# Nanobody variants against 4-carboxymuconolactone decarboxylase

The target was a bacterial 4-carboxymuconolactone decarboxylase.

Target sequence: MSDEQFDKGLAMRKQVMGEDFVERAYAGVTDFTAPLQHHITRNAWGEVWQRPGLDLKTRSLVTVAMLTALGKQNELKGHLRGALNNGATLQEIQEVLLHATIYCGVPAAVEAFRSAAEVLPQTET

Starting nanobody sequence: QLQLVESGGGLVQAGGSMRLSCAASRNISSFLMGWHRQAPGKQRELVAKIYVDVTNYADSVKGRFTISRDNTKNTVYLQMNSLKVEDTAVYYCAAYDGQTVERYWGQGTQVTVSS

Predicted complex (target, then binder):
Amino acid sequence: MSDEQFDKGLAMRKQVMGEDFVERAYAGVTDFTAPLQHHITRNAWGEVWQRPGLDLKTRSLVTVAMLTALGKQNELKGHLRGALNNGATLQEIQEVLLHATIYCGVPAAVEAFRSAAEVLPQTET
Amino acid sequence: QLQLVESGGGLVQAGGSMRLSCAASRNISSFLMGWHRQAPGKQRELVAKIYVDVTNYADSVKGRFTISRDNTKNTVYLQMNSLKVEDTAVYYCAAYDGQTVERYWGQGTQVTVSS
Repeated sequence: MSDEQFDKGLAMRKQVMGEDFVERAYAGVTDFTAPLQHHITRNAWGEVWQRPGLDLKTRSLVTVAMLTALGKQNELKGHLRGALNNGATLQEIQEVLLHATIYCGVPAAVEAFRSAAEVLPQTET
Repeated sequence: QLQLVESGGGLVQAGGSMRLSCAASRNISSFLMGWHRQAPGKQRELVAKIYVDVTNYADSVKGRFTISRDNTKNTVYLQMNSLKVEDTAVYYCAAYDGQTVERYWGQGTQVTVSS
């Protein structure tokens, strides 16, 4: 029988983050990193993201806020694209990052705005 | 526990093709699967690996070998085309379980490429 939680996790990860993102995440898998990817796929995407208590858009916006606070810019860039994939608007993302200026500090939020400018379709002018 | 059974090896002429199969005793959809080979007097080397549907190959086989899987049959394949005498080796299926961090090996199947 299949590992249902892993399979559901893989499908959710592709839905939220995009197939190209998932392909890149798995392209680097080695013996050393396979347990991490197995854990992420089964438990983040196969369990937490499956829970009905928040919709996918809300989960993406919460994730953006947490990664902003932690200063994890590589992970933040993927989840900014994921928030758009889940139906968040550019304005909703902007409001989350503005909110972070107060609760995470202006420098963390400035860094997050730079990451957003890099990966979101907003105009540079 | 996981058992891996290779099949499909044998004798083939240079330039020919052969497909190896690795049947697993249970679901392997979340395992890092691979094919290794060991020629006489040489160290075992990775030939190809697959995680989910993402594949990687050793430079010596790139473009000639294709790893694939059929999760409904718990089976991994190695399609070997344009075979060369230097591809002669015992080919081993390997599975790495990211959950338990255990590695499993098949018994190996001999592939002999004659000129």

All structures here were predicted, and every verdict on binding was computed from their interfaces rather than measured.

## The target's N terminus and the helical surfaces at Y26 and H38

Step 1 made Y51T+Q99L in the binder (numbered sequentially along each chain). Y51 in CDR2 had rested against target Y26, V29 and Q37, while Q99 in CDR3 had lain against target H38 and hydrogen-bonded to it. Following Y51T+Q99L, the complex was predicted to be far less stable. The variant could not be placed reliably on the target. Losing either the broad aromatic ring or the hydrogen-bonding amide could have been responsible.

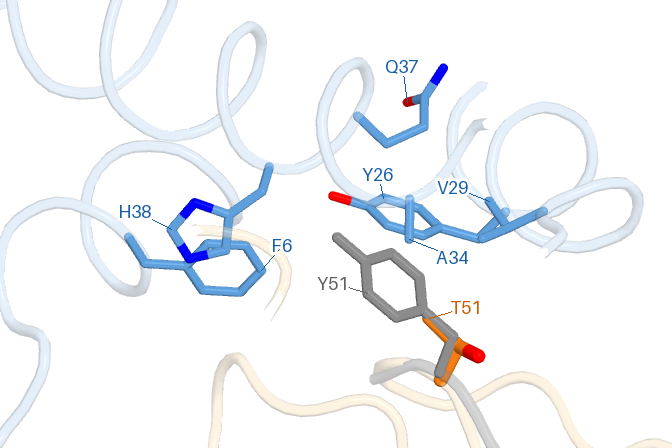
Binder edit Y51T, with the old side chain in gray, the new one in orange, and target F6, Y26, V29, A34, Q37 and H38 in blue. In every panel, a dashed line is a polar contact in that particular model; the discussion ignores those that don't recur across predictions.

Step 2 made N27D in CDR1, where the asparagine had touched target S2. Relative to the running best, still the starting design, the edit was predicted to be roughly neutral for binding. The aspartate lay against target M1 instead, and binder S29 lost its hydrogen bond to target D7. That bond apparently contributed little.

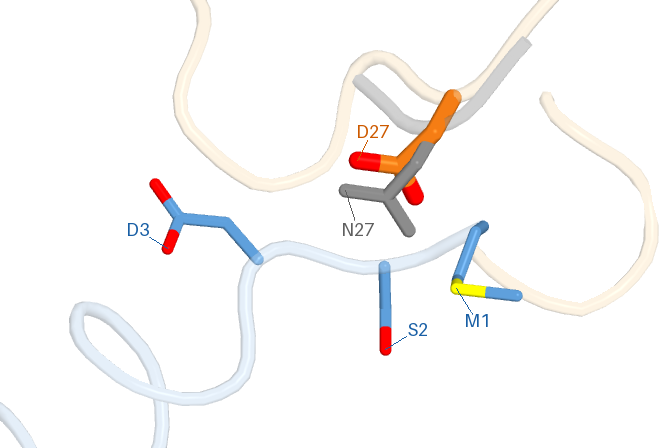
Binder edit N27D beside target M1, S2 and D3.

Step 3 combined N27D+Q99I, replacing the binder's contact with target S2 and its hydrogen-bond partner for target H38. Following these edits, the binder was expected to bind far less tightly, and no dependable bound arrangement emerged. Since N27D alone had been neutral, suspicion fell on Q99I, whose branched hydrocarbon side chain offered no polar group to the histidine.

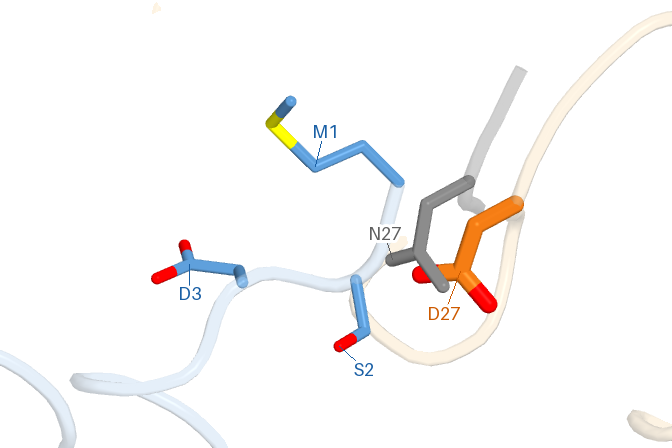
The N27D edit of the binder pair, with target M1, S2 and D3.

Step 4 made V54A in CDR2, where the valine had contacted E23, Y26 and A27 on a target helix. Carrying V54A, the binder was predicted to attach about as firmly as before. The alanine retained only the contact with target Y26, suggesting that the extra bulk of valine was dispensable. The edit was not kept at this step.

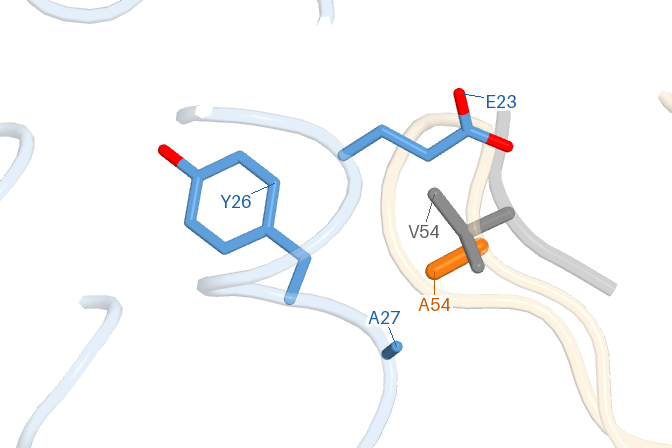
Binder edit V54A with target E23, Y26 and A27.

Step 5 made G98T in CDR3, where the glycine had only grazed target A34, P35 and H38. The G98T variant showed greatly reduced binding in the prediction and had no trustworthy position on the target. Glycine needs little room and allows unusual backbone angles, so threonine may have crowded the target helix or distorted the binder loop.

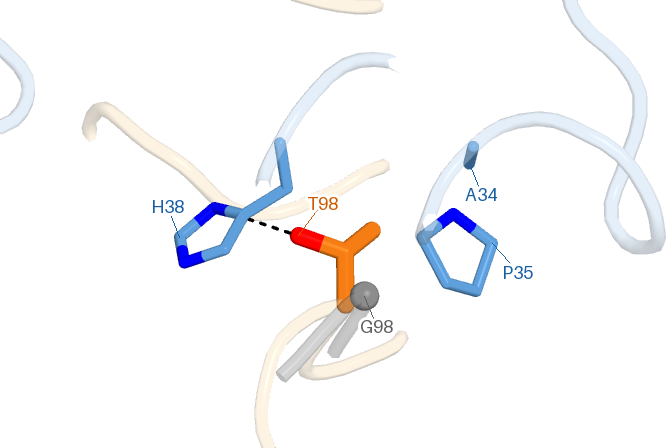
Binder edit G98T with target A34, P35 and H38.

Step 6 made N27H, again replacing the asparagine next to target S2. Against the target, this entry was computed as essentially no change from the running best. The histidine also touched target S2. With an amide, an acid and an imidazole all faring alike, this binder position appeared permissive.

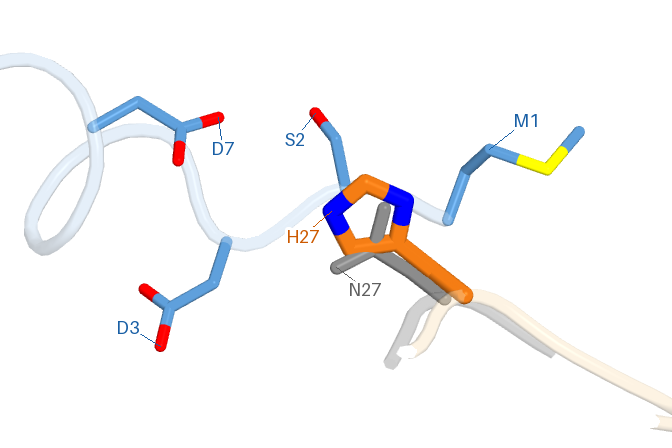
Binder edit N27H with target M1, S2, D3 and D7.

Step 7 made G98L at the glycine that skimmed target A34, P35 and H38. Following G98L, the modelled complex was far less stable, and its geometry was too uncertain to assign contacts. Leucine differs from threonine in polarity and branching, so their shared result suggested that the difficulty lay in adding a side chain of any real size.

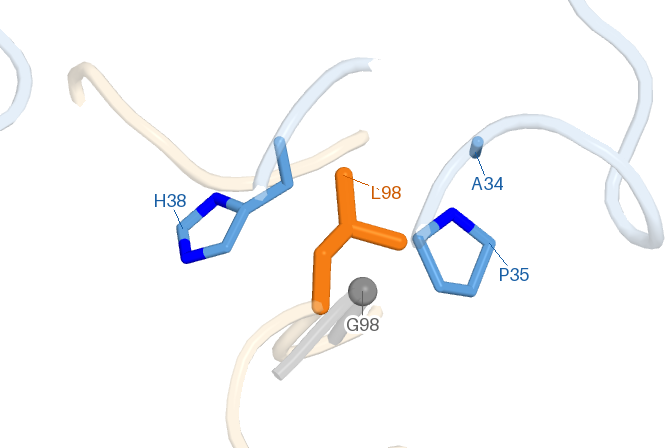
Binder edit G98L with target A34, P35 and H38.

## CDR2, CDR3 and the surfaces around the target's V29–D31 loop

Step 8 applied V54A+Y96F to the starting design. V54 had contacted target E23, Y26 and A27. Y96 in CDR3 had lain across target D31, A34 and P35, with a hydrogen bond to the D31 backbone. Relative to the running best, the pair was predicted to be beneficial for binding, and it was carried forward.

Binder A54 touched only target Y26, while F96 kept the tyrosine's packing partners without the hydrogen bond. Because V54A alone had been neutral, Y96F was the likelier source of the gain, either by itself or together with the alanine. A partly buried hydroxyl must shed water, and its hydrogen bond may not have repaid that cost.

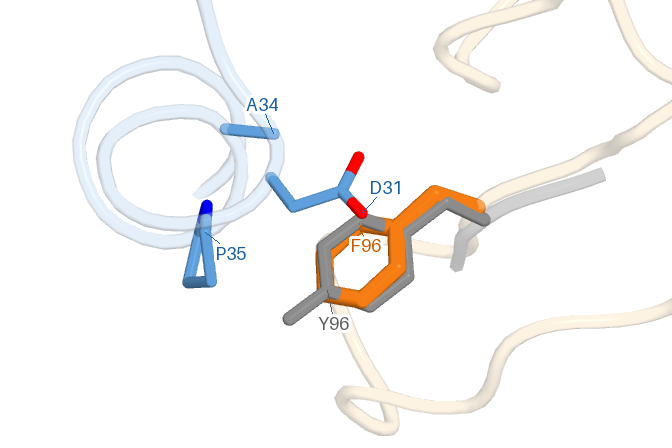
Binder edit Y96F with target D31, A34 and P35.

Step 9 made K49L in CDR2, where the lysine had donated a hydrogen bond to the backbone of target V29. Following K49L, the binder was expected to bind about as tightly as the running best, which kept its lysine. The leucine made only faint contact with target V29, and binder S30 gained a hydrogen bond to target D3. The new bond may have offset the lost one, or neither may have mattered much.

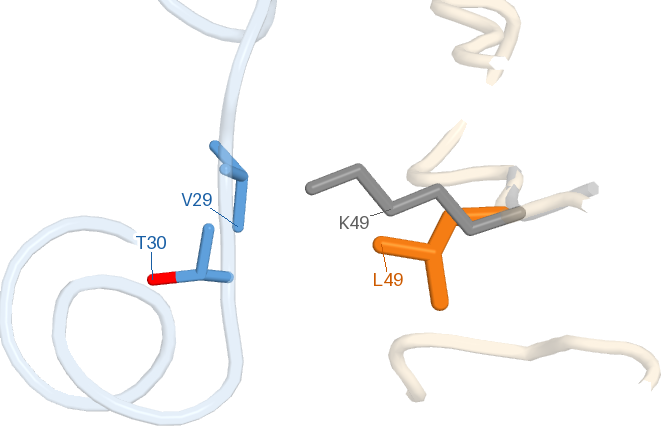
Binder edit K49L with target V29 and T30.

Step 10 made V101E in CDR3, where the valine had leaned on target P35. Carrying V101E, the binder was predicted to attach more firmly, and it became the running best. The glutamate still leaned on target P35 and formed no new salt bridge, so the contacts did not explain the gain. Possibly its methylene groups preserved the packing while its charged tip suited a partly exposed site.

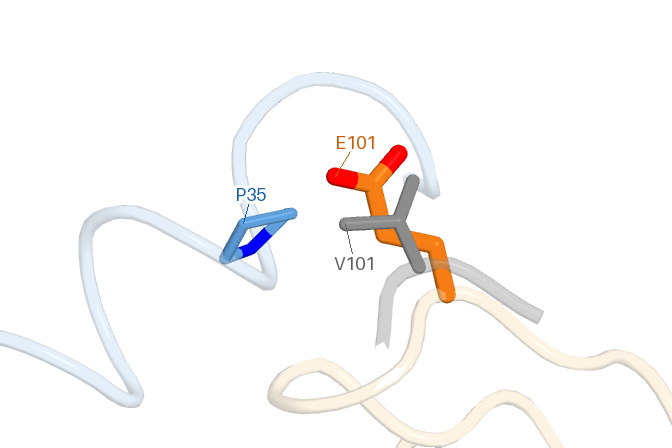
Binder edit V101E with target P35.

Step 11 made V52L in CDR2, where the valine had sat against a hydrophobic patch of target F6, L10 and Y26. The V52L variant showed reduced predicted binding and was dropped. Leucine reached the same residues, and binder A54 gained a contact with target A27. However, binder S29 lost its hydrogen bond to target D7, and binder Y51 lost a contact with target F6. The longer side chain probably nudged its neighbours out of place.

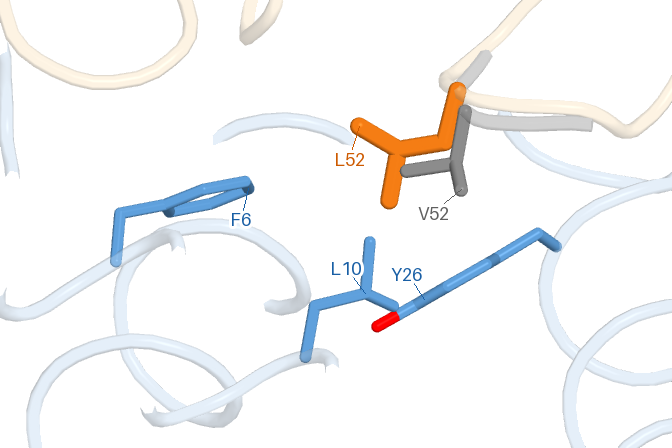
Binder edit V52L with target F6, L10 and Y26.

Step 12 made G98T on the running best, which now held V54A+Y96F+V101E. The glycine had still been in light contact with target A34, P35 and H38. This entry was computed as a large regression from the running best. As in step 5, no reliable binding mode appeared, so the intervening edits had evidently not helped the loop accommodate threonine.

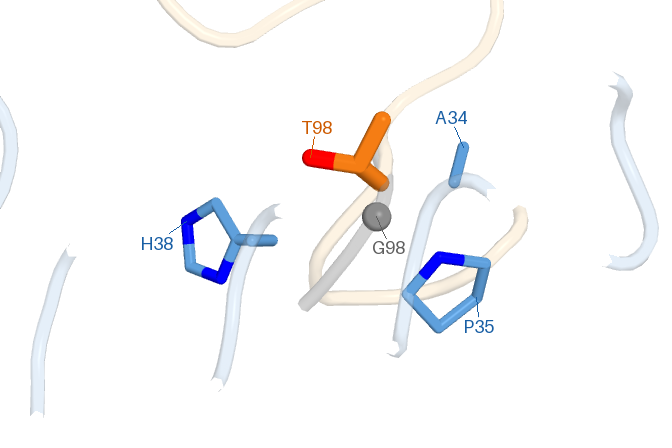
Binder edit G98T beside target A34, P35 and H38.

## CDR1 at the target's N terminus and CDR3 around target P35

Step 13 made R26I in CDR1, where the arginine had just brushed target M1. Following R26I, the complex was predicted to be about equally stable, and the edit was not kept. The isoleucine had the same marginal contact. Trading a positive charge for a hydrophobic group probably mattered little because this position lay at the rim of the interface.

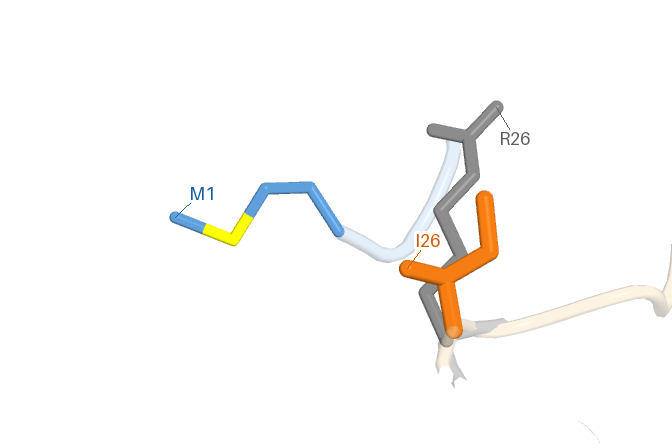
Binder edit R26I with target M1.

Step 14 combined Q99R+E101G in CDR3. In the running best, Q99 had rested against target H38, by now without the hydrogen bond, and E101 against target P35. The pair was predicted to be strongly detrimental to binding.

The arginine still met target H38, but the glycine had no consistent contact with the target. Elsewhere, binder L32 lost its contact with target V29, and binder Y51 with target F6. A bulkier, charged residue at 99, lost packing at 101 or a more flexible loop could each have shifted the binder, and the two edits could not be separated.

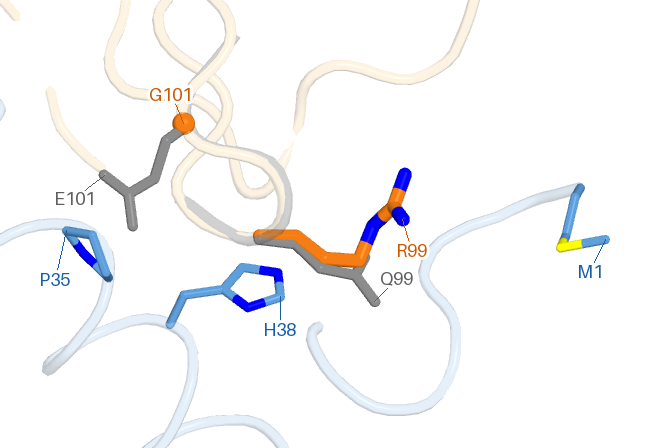
Binder edits Q99R+E101G with target M1, P35 and H38.

Step 15 made S30T in CDR1, where the serine had contacted target F6. Following S30T, the binder was expected to bind more tightly, and the edit joined the running best. The threonine stayed against target F6, and binder A54 gained contacts with target E23 and A27. Binder S29 lost its hydrogen bond to target D7, and binder Y51 its contact with target F6.

The added methyl group may have suited the aromatic ring and settled the binder a little differently. The same two losses had accompanied V52L, so they were unlikely to explain that earlier decline by themselves.

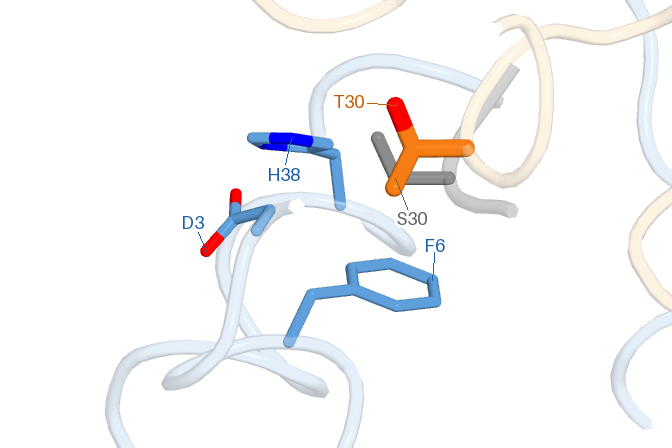
Binder edit S30T with target D3, F6 and H38.

Step 16 made F96T, replacing the ring that had covered target D31, A34 and P35. Carrying F96T, the binder was predicted to attach less firmly. The threonine hydrogen-bonded to target D31, and binder L32 gained a contact with that residue, but the packing against target A34 and P35 was gone. Nonpolar coverage seemed to be worth more here than a hydrogen bond, in line with step 8.

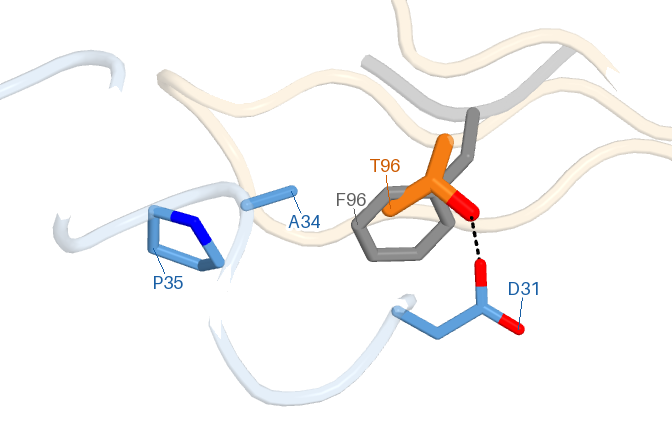
Binder edit F96T with target D31, A34 and P35.

Step 17 made G98L with S30T now in place, the glycine again having lain at the fringe of target A34, P35 and H38. The G98L variant showed greatly reduced binding in the model and could not be positioned with confidence. Both replacements for this glycine had now fared alike on different backgrounds, which pointed to a local limit on space or backbone shape.

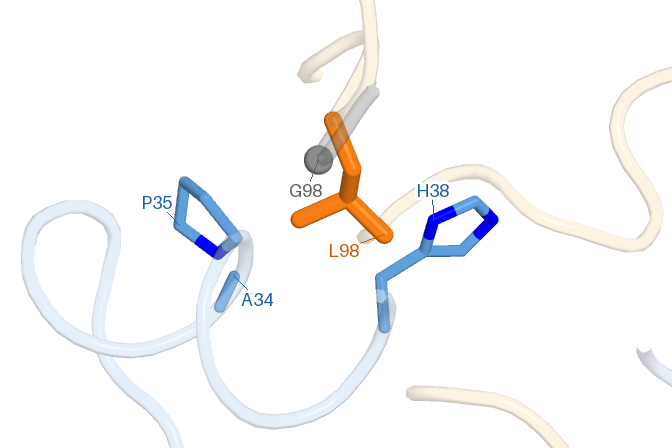
Binder edit G98L beside target A34, P35 and H38.

Step 18 made A54V+F96Y, restoring two starting residues. A54 had touched target E23, Y26 and A27, and F96 had covered target D31, A34 and P35. This entry was computed as a regression from the running best. Both positions kept their partners, and the tyrosine regained its hydrogen bond to the backbone of target D31, so the contacts alone did not explain the decline. The result mirrored step 8 and fitted a cost for burying the hydroxyl, although the larger valine could also have contributed.

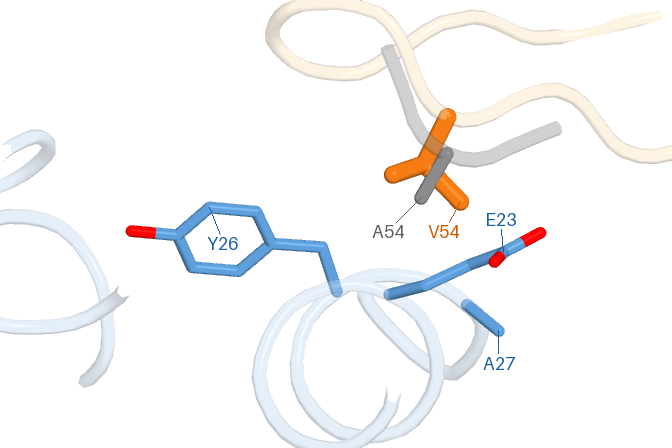
Binder edit A54V with target E23, Y26 and A27.

## The whole interface

The best design overall came from step 15 and carried S30T+V54A+Y96F+V101E. It was predicted to bind far better than the start, with moderate confidence in the modelled interface.

Final sequence: QLQLVESGGGLVQAGGSMRLSCAASRNISTFLMGWHRQAPGKQRELVAKIYVDATNYADSVKGRFTISRDNTKNTVYLQMNSLKVEDTAVYYCAAFDGQTEERYWGQGTQVTVSS

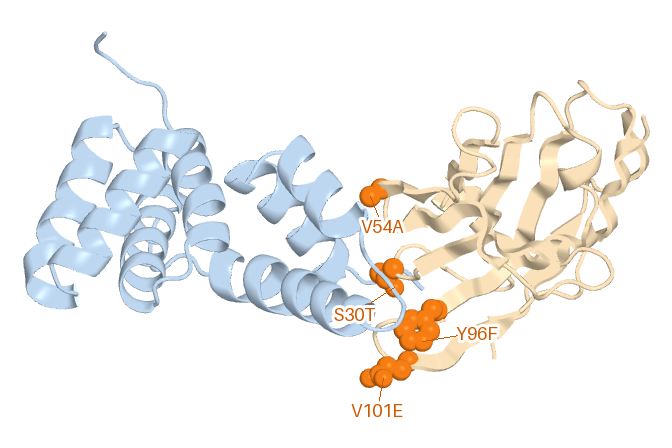
The whole final complex, with the target in pale blue, the binder in pale orange and the side chains that differ from the start as orange spheres.

On the target surface around F6, L10 and Y26, the predictions favored compact binder side chains: threonine over serine at 30, and valine over leucine at 52. Alanine was sufficient at 54. Binder Y51 spanned target Y26, V29 and Q37 and appeared worth keeping, although it was only replaced as part of a pair.

Along target D31 to H38, the predictions favored phenylalanine at binder position 96, glycine at 98 and glutamate over valine at 101. Glutamine was the safest choice at 99, since every pair of edits that replaced it fared far worse. The final model also held salt bridges from binder D53 to target K14 and from binder R103 to target D31, neither of which was tested by an edit. Binder positions 26, 27 and 49 tolerated the substitutions tried.

The changes to avoid, by these predictions, were adding bulk at binder position 98, lengthening the side chain at 52, removing the ring at 96 and, less certainly, placing hydrophobic or large charged residues at 99. Overall, they favored close nonpolar fit with correctly sized side chains over additional hydrogen bonds.